The target was subtilisin inhibitor 1, a protease inhibitor from the grasses (Poaceae). The site was one face of a helix and the edge of a nearby strand, and the binder was a nanobody (VHH).

Target sequence: MAGADPTRTSWPEVVGIPATPAVMKINHDRSDVAIEVLPDGTKVPKGFNAKRVRVFFDAKESQGLVVRTPVVG

Starting binder: QVQLQESGGGLVQAGGSLRLSCAASGYPISKAIMGWYRQAPGKEREFVAAIDGGGIIYYADSVKGRFTISRDNAKNTVYLQMNSLKPEDTAVYYCAALIIIGGILYSYWGQGTQVTVSS

Backbone model:
Amino acid sequence: MAGADPTRTSWPEVVGIPATPAVMKINHDRSDVAIEVLPDGTKVPKGFNAKRVRVFFDAKESQGLVVRTPVVG
Amino acid sequence: QVQLQESGGGLVQAGGSLRLSCAASGYPISKAIMGWYRQAPGKEREFVAAIDGGGIIYYADSVKGRFTISRDNAKNTVYLQMNSLKPEDTAVYYCAALIIIGGILYSYWGQGTQVTVSS
Repeated sequence: MAGADPTRTSWPEVVGIPATPAVMKINHDRSDVAIEVLPDGTKVPKGFNAKRVRVFFDAKESQGLVVRTPVVG
Repeated sequence: QVQLQESGGGLVQAGGSLRLSCAASGYPISKAIMGWYRQAPGKEREFVAAIDGGGIIYYADSVKGRFTISRDNAKNTVYLQMNSLKPEDTAVYYCAALIIIGGILYSYWGQGTQVTVSS
């Protein structure tokens, strides 16, 4: 694991903030994960990936706010 | 291929000002999230400021009103104007580029530039 918080698996504090600062926080904490930045409602493949974090944002608003807790998986 | 080079660091007295530059190559900064981070000795790296591709700007609370991020897309360069500097601003400052391609975030970092604020 790598980054400033290498065991972290969940970012509840970024819900409701713009996707930009959210992805910056996640990337800083876990530099070893692939971050997917997706409009809310995007259909994603099933399966668990210990090196992936998906960030879903509200594409219907100009701020692009994060709408779900990003988690490893 | 994407490369970032910071410059403009140095020694300054408290209350003074510095302007950092981050020259980017290999990708247009107008399509990236460009950010500044800093790391003081014995501390974790912390977020300072960012400007996204749409021009929306974000600051850490500790620097709001004192620091200004800006960019010059023609020079592919992002800047950090640091005013009213305090000794606690002493750190290595890193430029970062976060680039989203096909929904996937890629990150690139500079080597850092030292800022030292003496009392």

All structures and binding effects described here were computed, not measured. Numbering is sequential along each chain and follows no antibody scheme.

In the starting model, the binder's framework and all three CDR loops met the target helix between Thr20 and His28. CDR3 also formed backbone hydrogen bonds with Ile35 and Val37 of the target strand. Each step was made on, and compared with, the best design so far, called the parent.

## Step 1: I33T

The predicted interaction between the target and the I33T variant suffered badly. Ile33, in CDR1, had rested against target Thr20 and Met24, and with threonine there the binder could not be placed reliably. A smaller, more polar side chain probably covered this stretch of helix poorly.

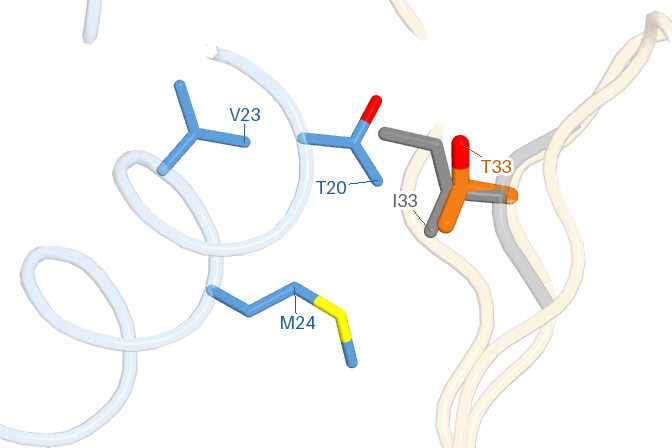
I33T beside target Thr20, Val23 and Met24, with the old side chain in gray, the new one in orange and target residues in blue. Only one of the repeated predictions is pictured each time, with dashes for its possible hydrogen bonds; the text follows the consensus of the predictions, so the two can differ.

## Step 2: D52Y

The D52Y variant was expected to bind far more weakly than the parent. Asp52, in CDR2, had both touched and hydrogen-bonded to target Thr20. The variant gave no dependable complex. A short carboxylate suits a nearby threonine hydroxyl, whereas tyrosine presumably added too much bulk and held its own polar group too far out.

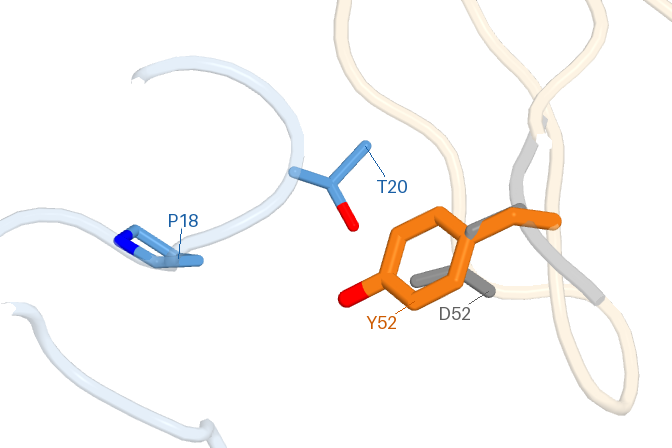
D52Y laid onto the parent's pose, with target Pro18 and Thr20.

## Step 3: L105I

With L105I, the binder was expected to bind much less tightly. Leu105, in CDR3, had bridged target Val23 on the helix and Ile35 on the strand, while pairing its backbone with that of Ile35. The variant's placement was uncertain. Isoleucine matches leucine in size but branches closer to the backbone, so shape was the likely problem.

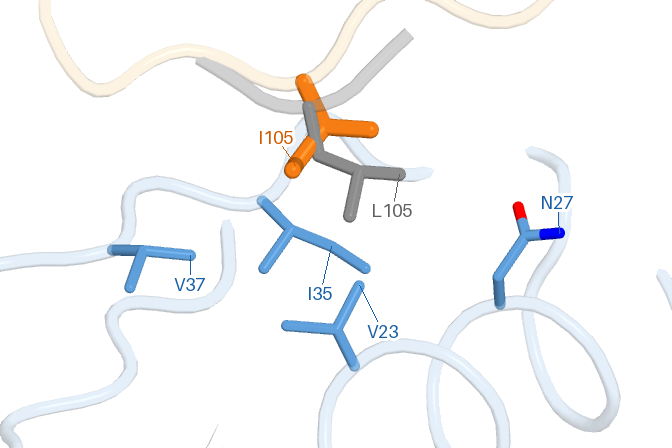
L105I among target Val23, Asn27, Ile35 and Val37.

## Step 4: I104E

The modelled interaction suffered with I104E. Ile104, in CDR3, had only grazed target Ile35, yet the variant had no well-defined binding position. So marginal a contact did not explain the loss, although repulsion between the new glutamate and target Glu36 was one possibility.

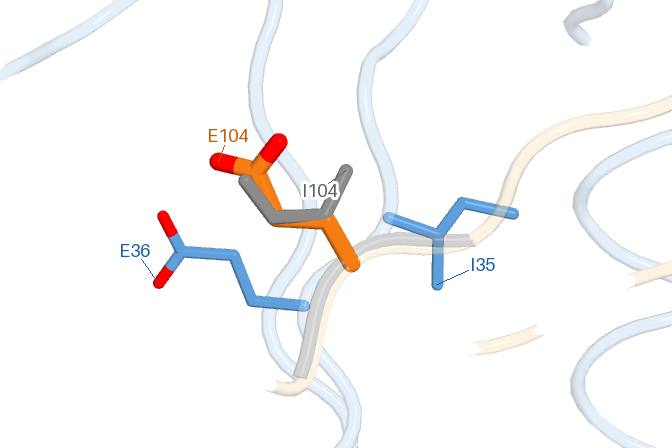
I104E near target Ile35 and Glu36.

## Step 5: I100L

Compared with the parent, the I100L variant was predicted to bind far more weakly. Ile100, in CDR3, had leaned on target Val37, and leucine left the arrangement of the two proteins in doubt. As in step 3, keeping size and hydrophobicity was not enough, which suggested a shape-specific fit along the strand.

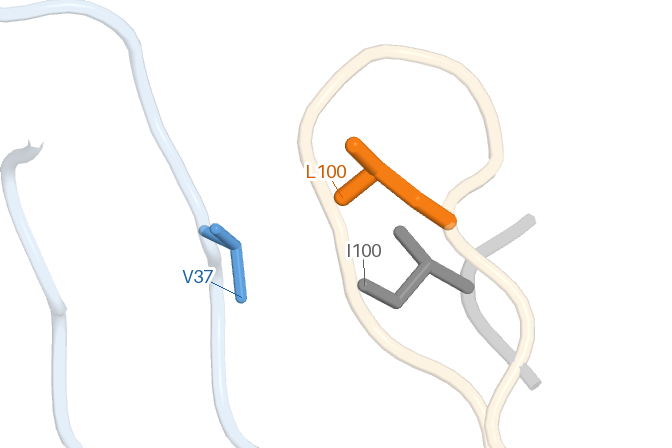
I100L next to target Val37.

## Step 6: D52F

With D52F, much weaker binding was expected. Phenylalanine could not reproduce the side-chain hydrogen bonding available between binder Asp52 and target Thr20, and no trustworthy complex emerged. Aromatic rings with and without a hydroxyl had now fared poorly here, pointing to crowding, loss of that bond, or both.

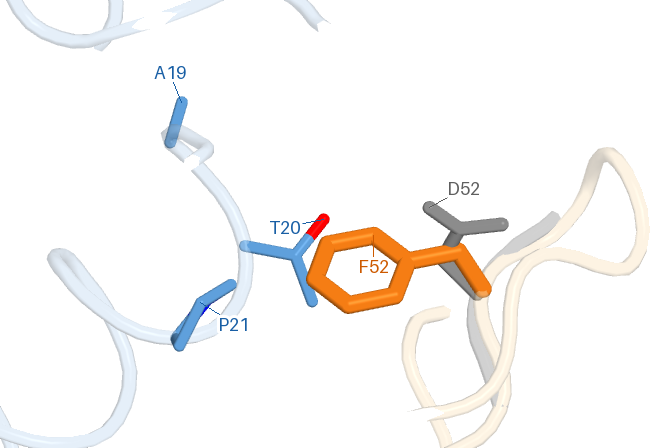
D52F laid onto the parent's pose, with target Ala19, Thr20 and Pro21.

## Step 7: Y58W

The computed interaction deteriorated sharply with Y58W. Tyr58, in CDR2, had lain against target Thr20 and Pro21 at the start of the helix. The tryptophan variant could not be positioned with confidence. Aromatic rings often stack well on proline, but the wider indole may not have fitted the space.

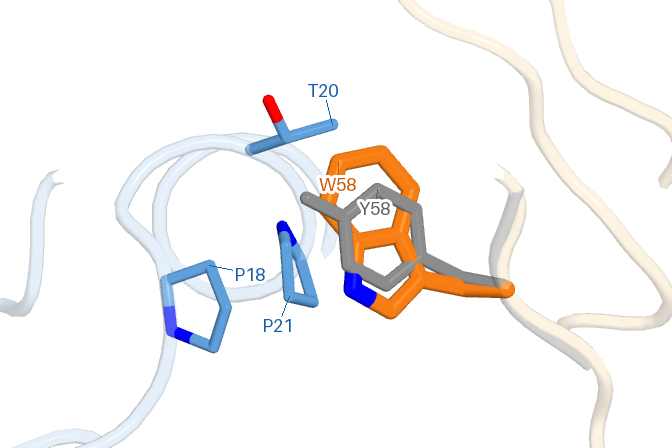
Y58W laid onto the parent's pose, with target Pro18, Thr20 and Pro21.

## Step 8: L105D

The L105D variant was expected to hold the target far more weakly than the parent did. Binder Leu105 had covered target Val23 and Ile35, while the aspartate version yielded no reliable contacts. Setting a charge against these nonpolar side chains would probably strip it of water with little in return.

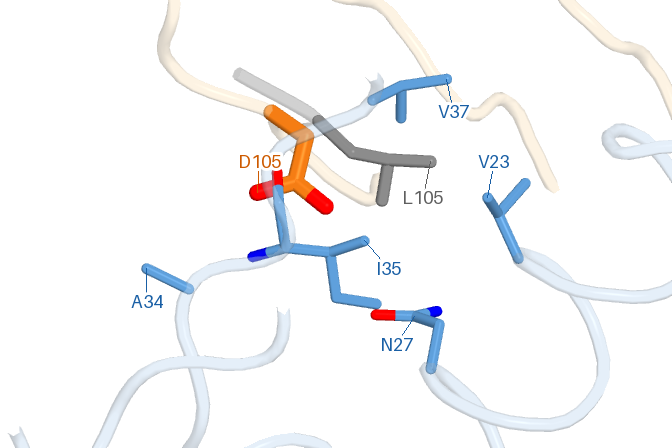
L105D laid onto the parent's pose, with target Val23, Asn27, Ala34, Ile35 and Val37.

## Step 9: L98S

With L98S, the binder was predicted to bind much less tightly. Leu98, in CDR3, had belonged to the hydrophobic cluster around target Met24, along with binder Ile33, Phe47 and Ala50. The variant's binding mode was unresolved. Small, polar serine likely left a gap beside the methionine.

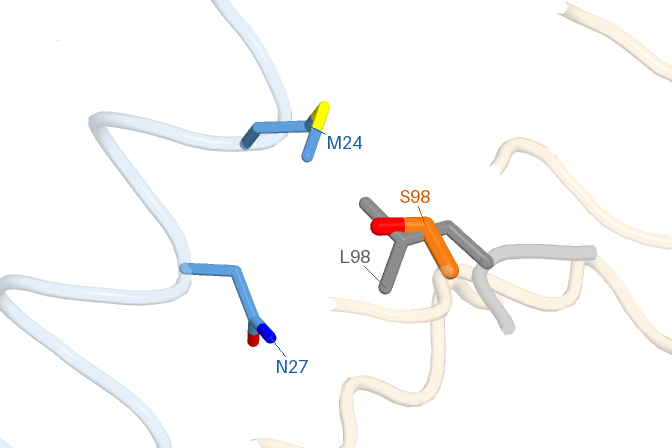
L98S beside target Met24 and Asn27.

## Step 10: G103S

The predicted interaction benefited from G103S. Gly103, in CDR3, had made a backbone-to-backbone hydrogen bond with target Val37, and Ser103 made the same one, so the contacts did not account for the gain. Replacing flexible glycine may have steadied the loop for strand pairing. This variant became the parent.

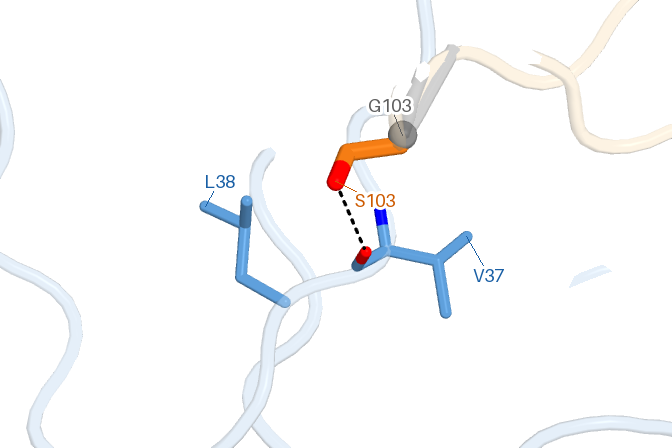
G103S alongside target Val37 and Leu38.

## Step 11: Y58M

The Y58M variant was expected to bind more weakly than the new parent. Where binder Tyr58 had contacted target Thr20 and Pro21, methionine contacted Pro21 and Met24. It still reached the helix, but a flexible chain probably covered that end less well than a flat ring. Tyr58 was retained.

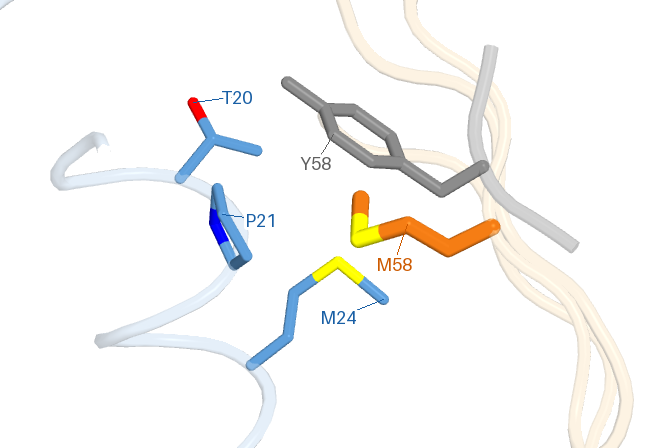
Y58M with target Thr20, Pro21 and Met24.

## Step 12: A50F

With A50F, binding was expected to be far weaker. Ala50, in CDR2, had already reached target Met24 with just a methyl group, and the phenylalanine variant produced no credible placement. There was probably no room for a ring on this side of the methionine.

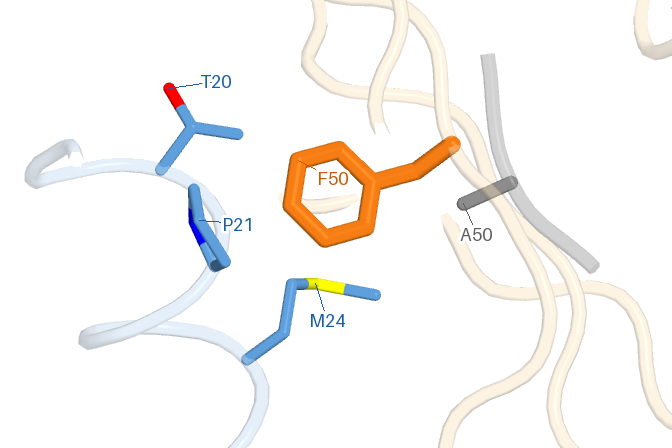
A50F facing target Thr20, Pro21 and Met24.

## Step 13: I33F

The modelled interaction suffered heavily with I33F. Binder Ile33 had fitted against target Thr20 and Met24, but the complex with phenylalanine was too uncertain to interpret. Taken with the threonine result, this suggested a need for a medium-sized aliphatic side chain.

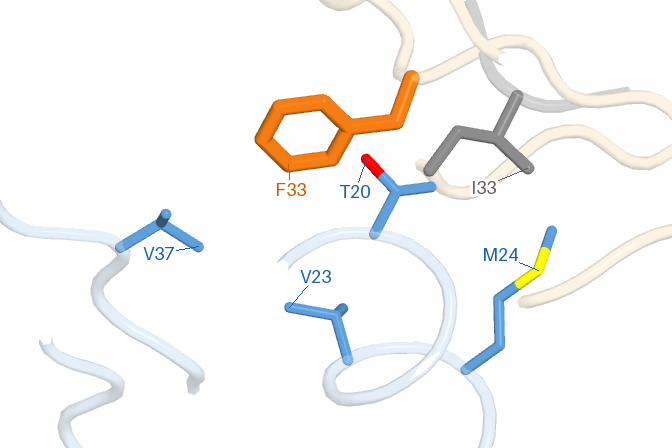
I33F near target Thr20, Val23, Met24 and Val37.

## Step 14: L98F

The L98F variant was predicted to bind more tightly than the parent. Phe98 kept leucine's contact with target Met24 and extended to Asn27, a helical turn further on. Elsewhere in the binder, framework Tyr37 gained contact with Met24, while Ile33 lost contact with Met24 and Leu105 with Asn27.

Serine, leucine and phenylalanine thus ranked in order of size and nonpolar surface, consistent with a space that the ring filled best. L98F was carried forward with G103S.

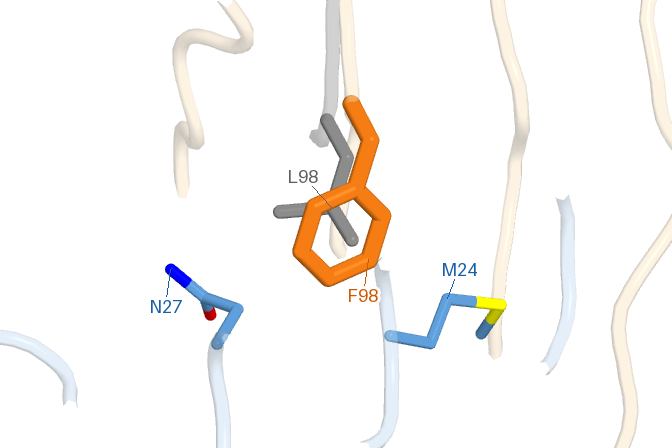
L98F against target Met24 and Asn27.

## Step 15: I56F/G102R

With I56F/G102R, the binder was expected to bind more tightly. Ile56, in CDR2, had scarcely reached target Ser62, whereas Phe56 lay against both Ser62 and Gln63 in a target loop. Binder Tyr58 gained a hydrogen bond to Gln63, and Ile33 regained its contact with target Met24. Position 102, in CDR3, had no consistent contact as either glycine or arginine.

The ring's longer reach offered a plausible explanation, but neither change was tried alone, so the credit could not be assigned. Both entered the parent.

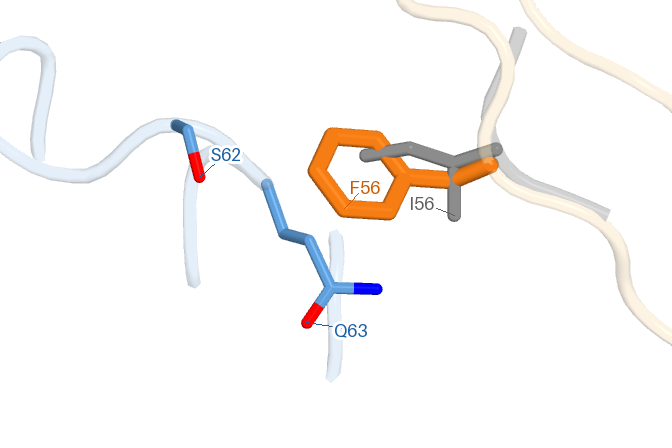
I56F beside target Ser62 and Gln63.

## Step 16: L105S

The computed interaction suffered greatly with L105S. Binder Ser105 still touched target Ile35 and kept the backbone hydrogen bond, but no longer reached Val23. Binder Ser103 gained a hydrogen bond to the backbone of target Val37, while Tyr58 lost its bond to target Gln63. Strand pairing apparently could not substitute for leucine's hydrophobic bridge to the helix.

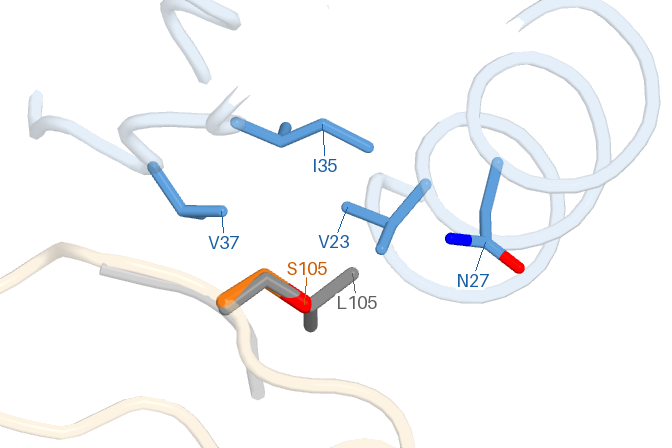
L105S among target Val23, Asn27, Ile35 and Val37.

## Step 17: S103Q

The S103Q variant was expected to bind about as tightly as the parent. Glutamine preserved the backbone hydrogen bond to target Val37 and added contact with Leu38, to no evident advantage. This fitted the idea that position 103 worked mainly through its backbone, which either side chain would restrain more than glycine. Ser103 stayed.

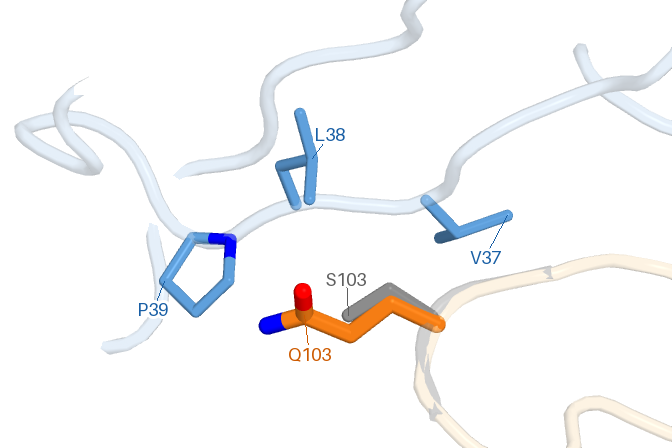
S103Q alongside target Val37, Leu38 and Pro39.

## Step 18: D52S/Y58D

With D52S/Y58D, the binder was predicted to bind far less tightly. In the parent, Asp52 had hydrogen-bonded to target Thr20, and Tyr58 had covered target Pro18, Thr20 and Pro21 while bonding to Gln63. The variant could not be placed reliably. Serine may have been too short, or aspartate a poor partner for the prolines, but the two effects could not be separated.

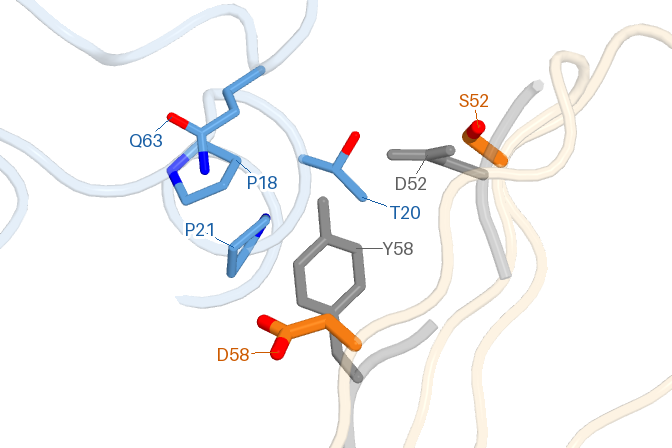
D52S/Y58D with target Pro18, Thr20, Pro21 and Gln63.

## Step 19: L105H

The predicted interaction weakened severely with L105H. Binder Leu105 had spanned target Val23 and Ile35, and histidine left the binding geometry undetermined. Its flat, polar ring presumably suited this aliphatic patch poorly. Together with isoleucine, aspartate and serine, it indicated that both leucine's shape and its hydrophobicity mattered.

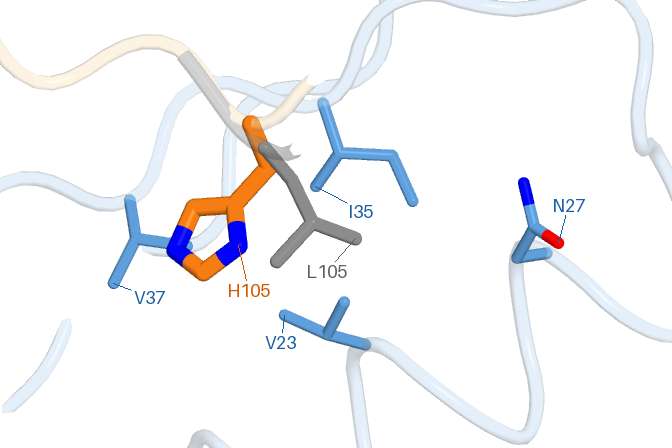
L105H near target Val23, Asn27, Ile35 and Val37.

## The resulting design

The best design overall carried I56F/L98F/G102R/G103S. It was predicted to bind far better than the start, and its interface was modelled with confidence.

Final binder: QVQLQESGGGLVQAGGSLRLSCAASGYPISKAIMGWYRQAPGKEREFVAAIDGGGFIYYADSVKGRFTISRDNAKNTVYLQMNSLKPEDTAVYYCAAFIIIRSILYSYWGQGTQVTVSS

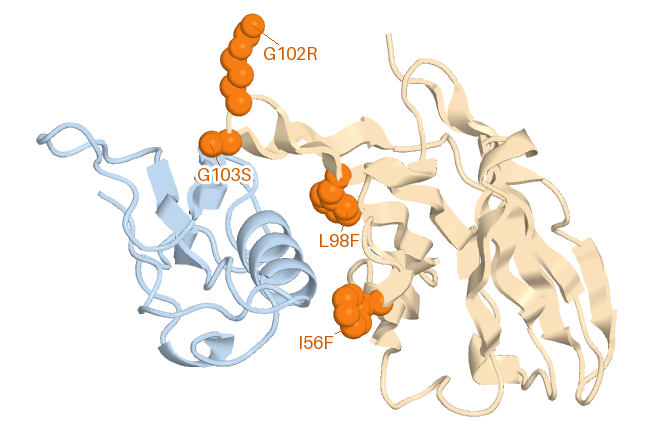
The whole final complex, with the target in pale blue, the binder in pale orange and the side chains that differ from the start as orange spheres.

## What the target wanted

At the helix, the predictions favored a closely fitted hydrophobic enclosure for target Met24, built from binder Ile33, Tyr37, Phe47, Ala50 and Phe98. The preferred side chain was small at 50, medium and aliphatic at 33, and aromatic at 98. The framework contacts, including a backbone hydrogen bond between binder Arg45 and target His28, were not tested by substitution.

Near the start of the helix, they favored binder Asp52 as a compact hydrogen-bond partner for target Thr20, and Tyr58 over target Pro18 and Pro21. Binder Phe56 extended the interface to target Ser62 and Gln63, though it was assessed only together with Arg102.

Along the strand, they favored backbone pairing with target Ile35 and Val37, supported by binder Ile100 and Leu105, with serine or glutamine preferred to glycine at 103.

The predictions argued against aromatic rings at binder positions 33, 50 and 52, tryptophan or methionine at 58, polar replacements at 33, 98 and 105, and glutamate at 104. Even exchanging leucine and isoleucine at 100 or 105 carried a large predicted cost.